User: The target is a putative HTH-type transcriptional regulator from Pseudomonadota.

Target sequence: MSESPFRCGMEAVVDLVGGKWKLLILHHLHGATLRFSELRRILGNVSEKMLSQQLKELTIDGLVQRIDFKTVPPHVEYELTTLGLDLASSMKAICDWGNRNMDEIASIKRARTTPFAVEAS

Starting minibinder: SEEEEREIIARLYKELRKAIVEKGASLSLYEFVHKEFKAFLKDPGKFEKVLKIFRELLREVKALP

Computed backbone of the complex, before any changes:
């Protein structure tokens, strides 16, 4: 059997989808098949170059697939593979935790941007 | 026409995949629908068969509790 490059499942997941954009892409493709422009609009401040690169990586890694509907004019969209869906569905618990703790997380983020402001006043 | 048939099946494909996810239906059904759609794109002569299958599956998935 091949020796695993990972010591645990969490290490494997971080290697596969670590970073902001990949998790958000998987989230928004959960239950949706979307054009590049639709996904970029939903994500907001991602550049075309960055989104293109992220989608390429997710596709190479077998989490996203590109669907050519073979229409005229050309119509291409992106969607989750079965593996991508399984991962995105598994992330629901983490998303639910984030939703339940959104105010606390916002407070933590705010504290990082003004760590000494309160002390100075 | 073949173009119209592709558009019909494509819309139904997307609706069905969305319903599978929303209802928490099986990953094997999710993959089956994808494989049937890819096969249809390669051989559009099976329009009536695929249409019937996808419509019935959509009804069944939407009926899940």

Model: Every structure and outcome here is a computed prediction, not a measurement.

User: Is the binder variant Ile8→Glu + Glu56→Arg an improvement or a regression?

Model: A predicted improvement, and it becomes the working design. Neither position 8 in helix 1 nor position 56 in helix 3 touches the target steadily, before or after, so contacts don't explain the gain.

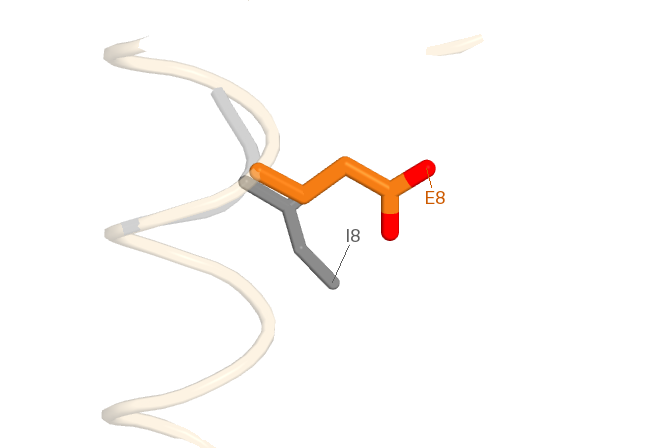
Ile8→Glu, with no target residue near enough to draw; close-ups show old side chains gray, new ones orange and target residues blue. Here and below, any dashes link polar atoms that lie close in one sampled model; the text follows the consensus of the predictions, so the two can differ.

User: Should I expect His34→Val to leave binding intact, or change it?

Model: Expect a change, much for the worse. His34, in helix 2, hydrogen-bonds to the target's Gln65 and rests against it. Valine is shorter, has no polar side-chain atoms and hardly reaches Gln65. The binder's Lys38 picks up a hydrogen bond there, apparently without compensating.

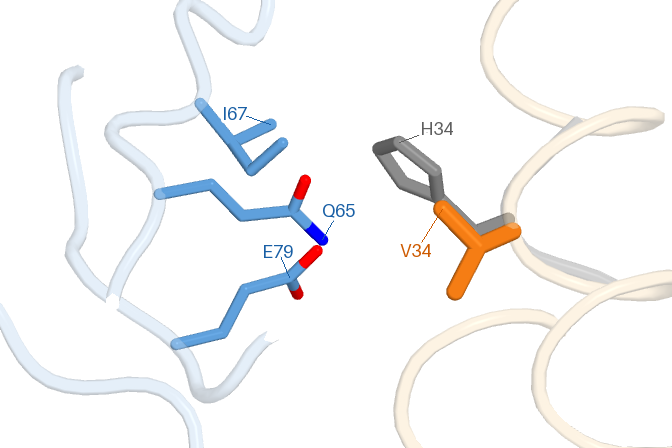
His34→Val beside the target's Gln65, Ile67 and Glu79.

User: Would ordering Lys14→Gln + Leu27→Glu give me a better binder?

Model: No, a far worse one is predicted. In helix 1, glutamine reduces Lys14's salt bridge with the target's Glu77 to a hydrogen bond and loses the target's Thr33. In helix 2, Leu27 lies against the target's Thr82, Leu85 and Asp86; glutamate keeps only Thr82 and brings negative charge near Asp86. Either mutation could be costly.

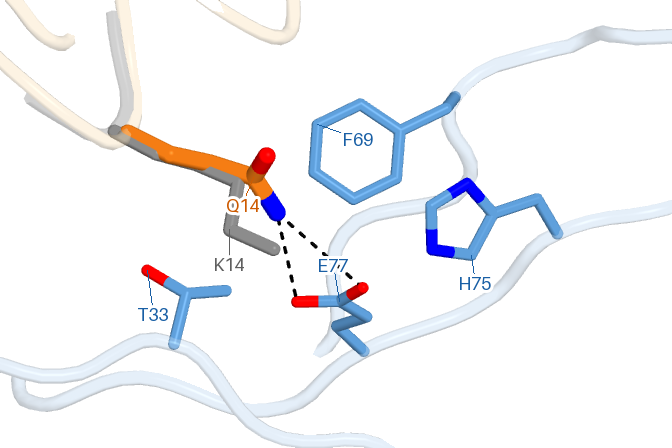
Lys14→Gln with the target's Thr33, Phe69, His75 and Glu77.

User: With Arg6→Ile + Tyr30→Met, would the binder hold on more firmly?

Model: No, much less firmly in the model. Isoleucine loses the hydrogen bond from Arg6, in helix 1, to the target's Lys70 backbone. Tyr30, in helix 2, hydrogen-bonds to the target's Leu80 backbone and covers Leu80, Thr82 and Leu85, whereas methionine retains only Leu85. Both losses plausibly matter.

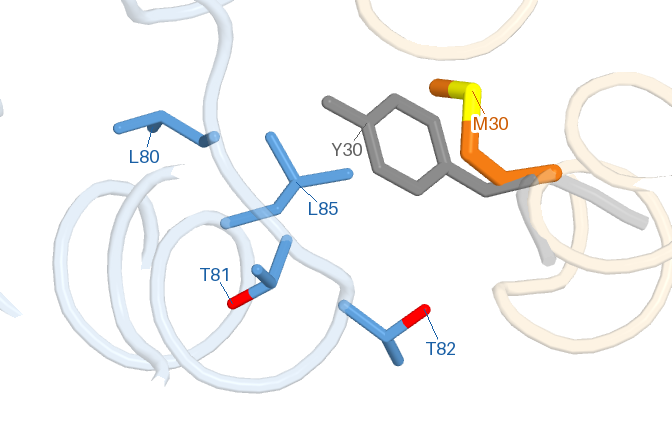
Tyr30→Met with the target's Leu80, Thr81, Thr82 and Leu85.

User: Does Arg17→Lys + Lys18→Thr improve or worsen binding?

Model: Neither; the prediction looks neutral, so the working design stays. In helix 1, lysine preserves Arg17's salt bridge with the target's Glu79 but drops its hydrogen bond to the Leu80 backbone. Lys18 only grazes the target's Gly31, while threonine hydrogen-bonds to that backbone, perhaps offsetting the loss.

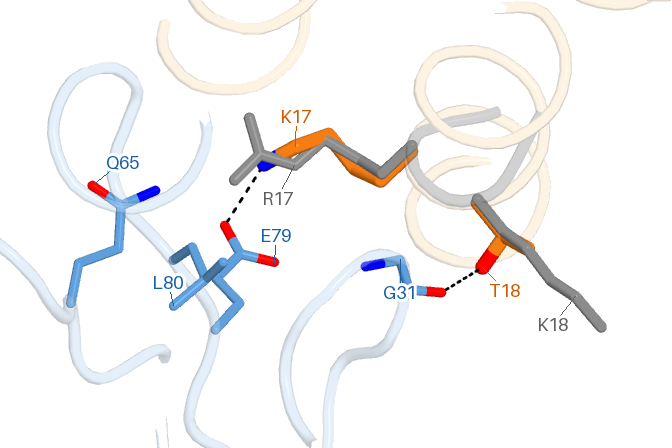
Arg17→Lys + Lys18→Thr with the target's Gly31, Gln65, Glu79 and Leu80.

User: Is Val21→Tyr + Tyr30→Arg a gain or a setback?

Model: A large predicted setback. The variant has no reliable modelled placement, so its contacts are unknown. Val21, in helix 1, nestles against the target's His30, Gly31 and Leu85, where tyrosine may be too bulky. Arginine at 30 could also put charge against the target's leucines.

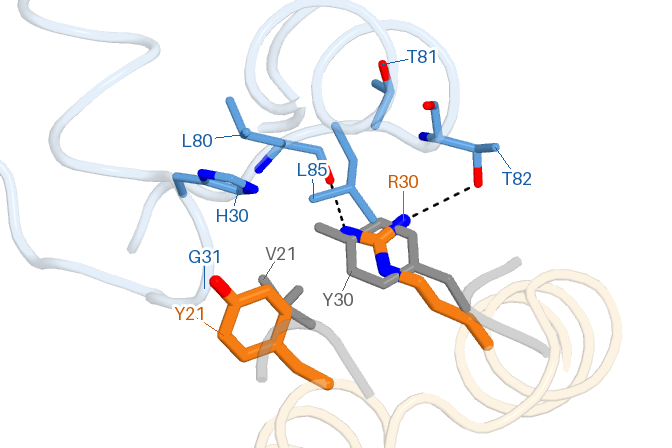
Val21→Tyr + Tyr30→Arg with the target's His30, Gly31, Leu80, Thr82 and Leu85.

User: Should I expect Arg17→Gln + Glu31→Asn to change binding?

Model: Yes, for the worse in the prediction. Neutral glutamine loses both the salt bridge to the target's Glu79 and the bond to its Leu80 backbone. In helix 2, asparagine touches the target's Thr82 without Glu31's hydrogen bond. Since the earlier lysine variant holds level, charge at 17 may matter, though this step doesn't isolate it.

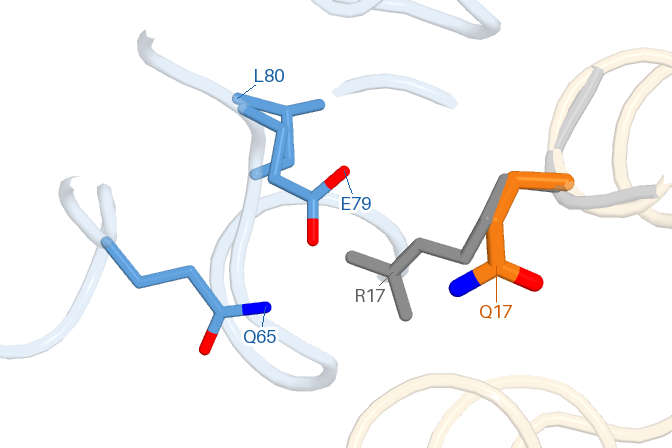
Arg17→Gln with the target's Gln65, Glu79 and Leu80.

User: Would Lys18→His + Leu27→Trp give me a better binder?

Model: No, a worse one, as modelled. Histidine gains a hydrogen bond to the target's Gly31 backbone, while tryptophan keeps the target's Thr82 and Leu85 but loses Asp86. The large ring may fit this helical surface less well than leucine, although histidine could share the blame.

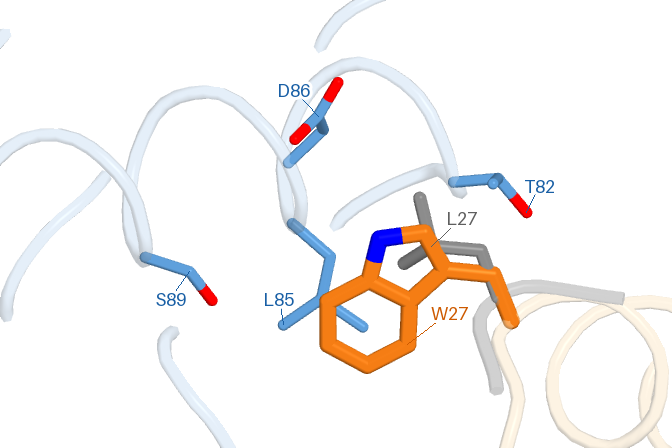
Leu27→Trp with the target's Thr82, Leu85, Asp86 and Ser89.

User: Would Glu3→His + Phe37→Met make the grip firmer?

Model: Yes, it is predicted to be firmer, and both mutations enter the working design. Glu3, early in helix 1, here only brushes the target's Val72; histidine settles against the Thr71 and Val72 loop and hydrogen-bonds to Val72's backbone. In helix 2, methionine keeps Phe37's contact with the target's Phe69, and the binder's Tyr13 gains contact with the target's Ile67 and Phe69. Neither mutation can be credited alone.

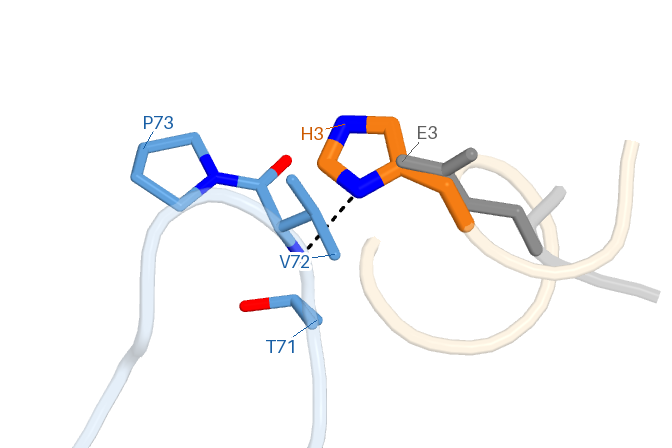
Glu3→His with the target's Thr71, Val72 and Pro73.

User: Can you tell me whether Arg6→Ile + Arg17→Tyr helps or hurts?

Model: It hurts predicted binding greatly, and no dependable bound arrangement emerges. The arginines supply hydrogen bonds to the target's Lys70 and Leu80 backbones and a salt bridge to Glu79. Removing both probably takes away two anchors of helix 1.

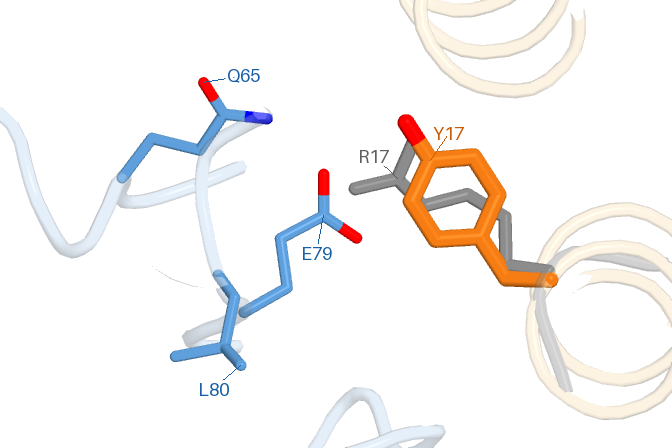
Arg17→Tyr, overlaid on the earlier design's pose, with the target's Gln65, Glu79 and Leu80.

User: Is Lys14→Gln + Glu31→Phe an improvement or a regression?

Model: A large computed regression. Glutamine again replaces the salt bridge to the target's Glu77 with a hydrogen bond, and gives up Lys14's packing and backbone bond at the target's Thr33. Phenylalanine cannot make Glu31's hydrogen bond to the target's Thr82 and scarcely meets it. Both may contribute.

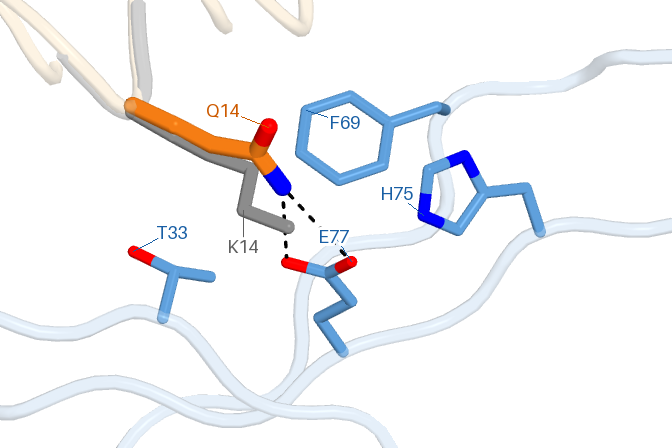
Lys14→Gln with the target's Thr33, Phe69, His75 and Glu77.

User: Should I expect Lys14→Arg to leave binding intact?

Model: No, expect it to weaken. Arginine keeps the salt bridge with the target's Glu77 but loses the contacts with its Thr33. This single mutation suggests that charge is not enough, and that lysine's slimmer shape lets it serve both partners.

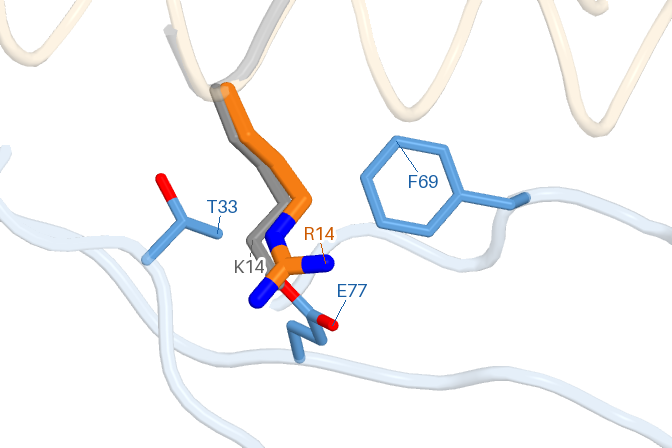
Lys14→Arg with the target's Thr33, Phe69 and Glu77.

User: Would ordering Tyr13→Arg + Lys18→Gln get me a better binder?

Model: No, the prediction is far worse. Tyr13, in helix 1, lies against the target's Ile67, Phe69 and Glu79 and hydrogen-bonds to Glu79. Arginine forms a salt bridge there but abandons the hydrophobic contacts, while glutamine at 18 leans on the target's Gly31. Losing the ring's packing is the likelier cause, though unproven.

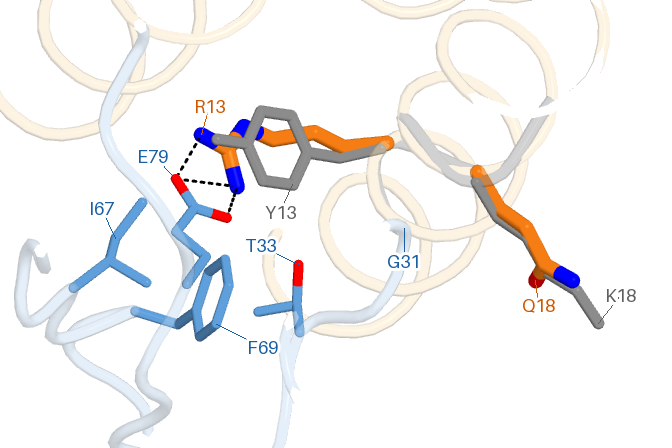
Tyr13→Arg + Lys18→Gln with the target's Gly31, Thr33, Ile67, Phe69 and Glu79.

User: With His3→Gln + Glu31→Asp, would the binder hold on more firmly?

Model: No, about as firmly in the model, so neither is kept. Glutamine reproduces histidine's contacts with the target's Thr71 and Val72, backbone bond included. The shorter aspartate touches the target's Thr82 without hydrogen-bonding, suggesting that this bond is dispensable.

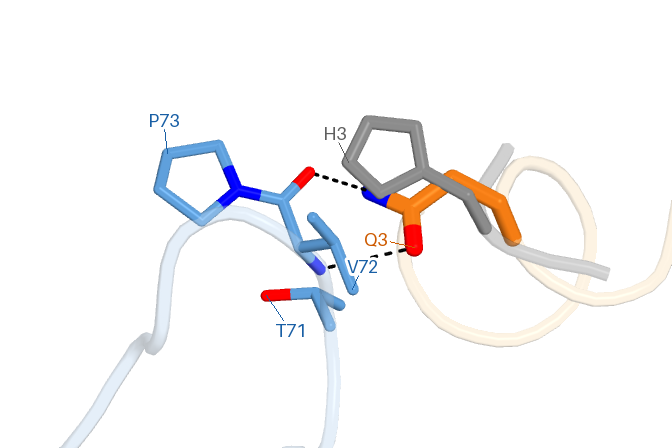
His3→Gln with the target's Thr71, Val72 and Pro73.

User: Does His3→Phe improve or worsen binding?

Model: Neither; it is predicted to be neutral, and histidine stays. Phenylalanine sits against the target's Thr71 and Val72 without the backbone hydrogen bond, so packing may suffice to match histidine.

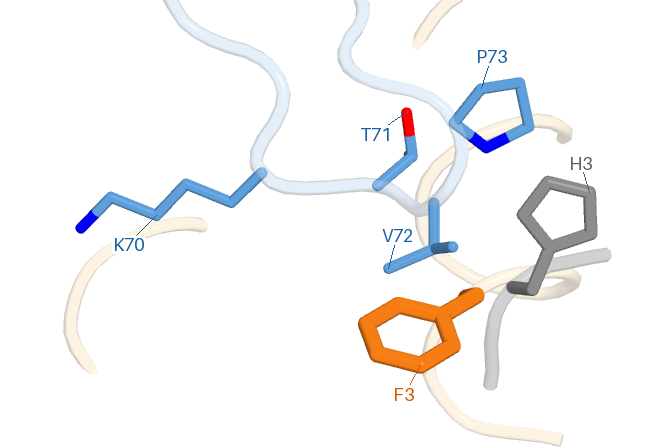
His3→Phe with the target's Lys70, Thr71, Val72 and Pro73.

User: Is His3→Asn a gain or a setback?

Model: A predicted gain, and it joins the working design. Asparagine keeps the packing against the target's Thr71 and Val72 and the backbone bond. The binder's Lys14 and Tyr30 add contacts with the target's Phe69 and Leu80, respectively, but they also do so in the neutral glutamine variant, so contacts don't fully explain the gain.

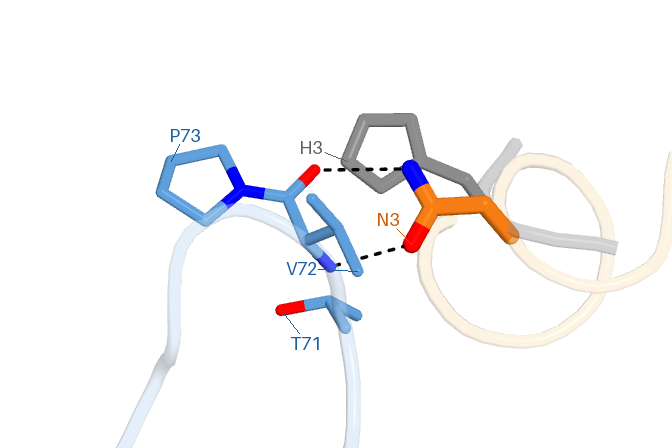
His3→Asn with the target's Thr71, Val72 and Pro73.

User: Should I expect Lys14→Ser + His34→Arg to change binding?

Model: Yes, expect it to be far worse. Serine is short and uncharged, losing the salt bridge to the target's Glu77 and nearly all contact with Thr33 and Phe69. Arginine preserves His34's hydrogen bond and packing with the target's Gln65, so suspicion falls mainly on serine.

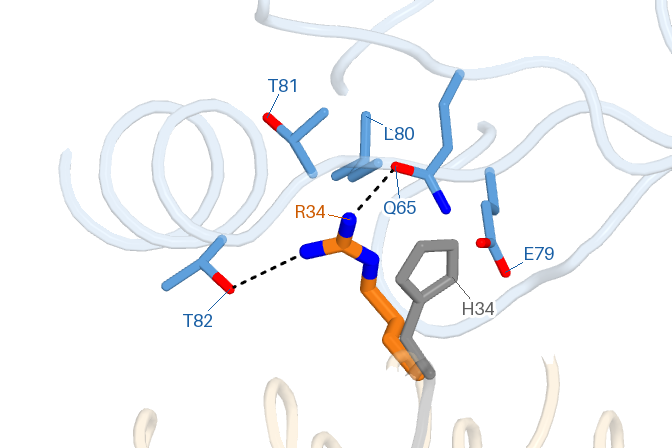
His34→Arg with the target's Gln65, Glu79, Leu80 and Thr82.

User: Which design is best overall?

Model: The one carrying Glu3→Asn + Ile8→Glu + Phe37→Met + Glu56→Arg. It is predicted to bind far better than the start, with a confidently modelled interface.

Final sequence: SENEEREEIARLYKELRKAIVEKGASLSLYEFVHKEMKAFLKDPGKFEKVLKIFRRLLREVKALP

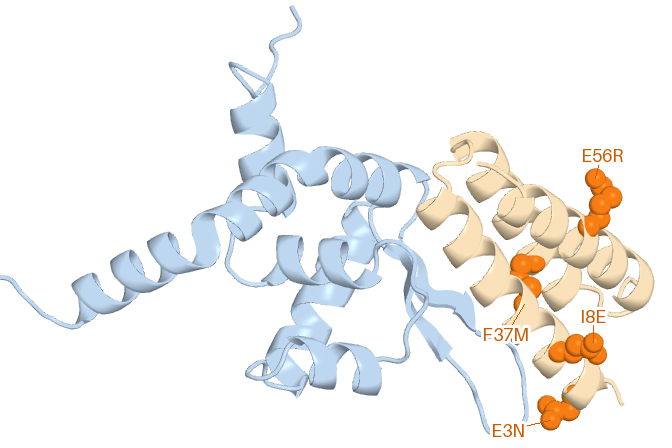
The final complex, with the target pale blue, the binder pale orange and side chains that differ from the start as orange spheres.

User: What does this target want from a binder?

Model: In helix 1, the predictions favor Lys14 between the target's Thr33 and Glu77, a positive charge at 17 facing its Glu79, and Tyr13 covering its Ile67 and Phe69. They also favor Arg6 reaching the target's Lys70 backbone and a compact Val21. Position 3, beside the target's Thr71 and Val72, accepts several side chains, with asparagine the best tried.

In helix 2, they favor Leu27 and Tyr30 against the target's Thr82 and Leu85, a hydrogen-bonding residue such as His34 at its Gln65, and Met37 beside its Phe69.

They argue against even arginine at 14, valine at 34, extra bulk at 21 or 27, negative charge near the target's Asp86, and trading either interface tyrosine for arginine. The evidence is firmest at 3, 14 and 34, where single mutations are tested; the rest is inferred from pairs.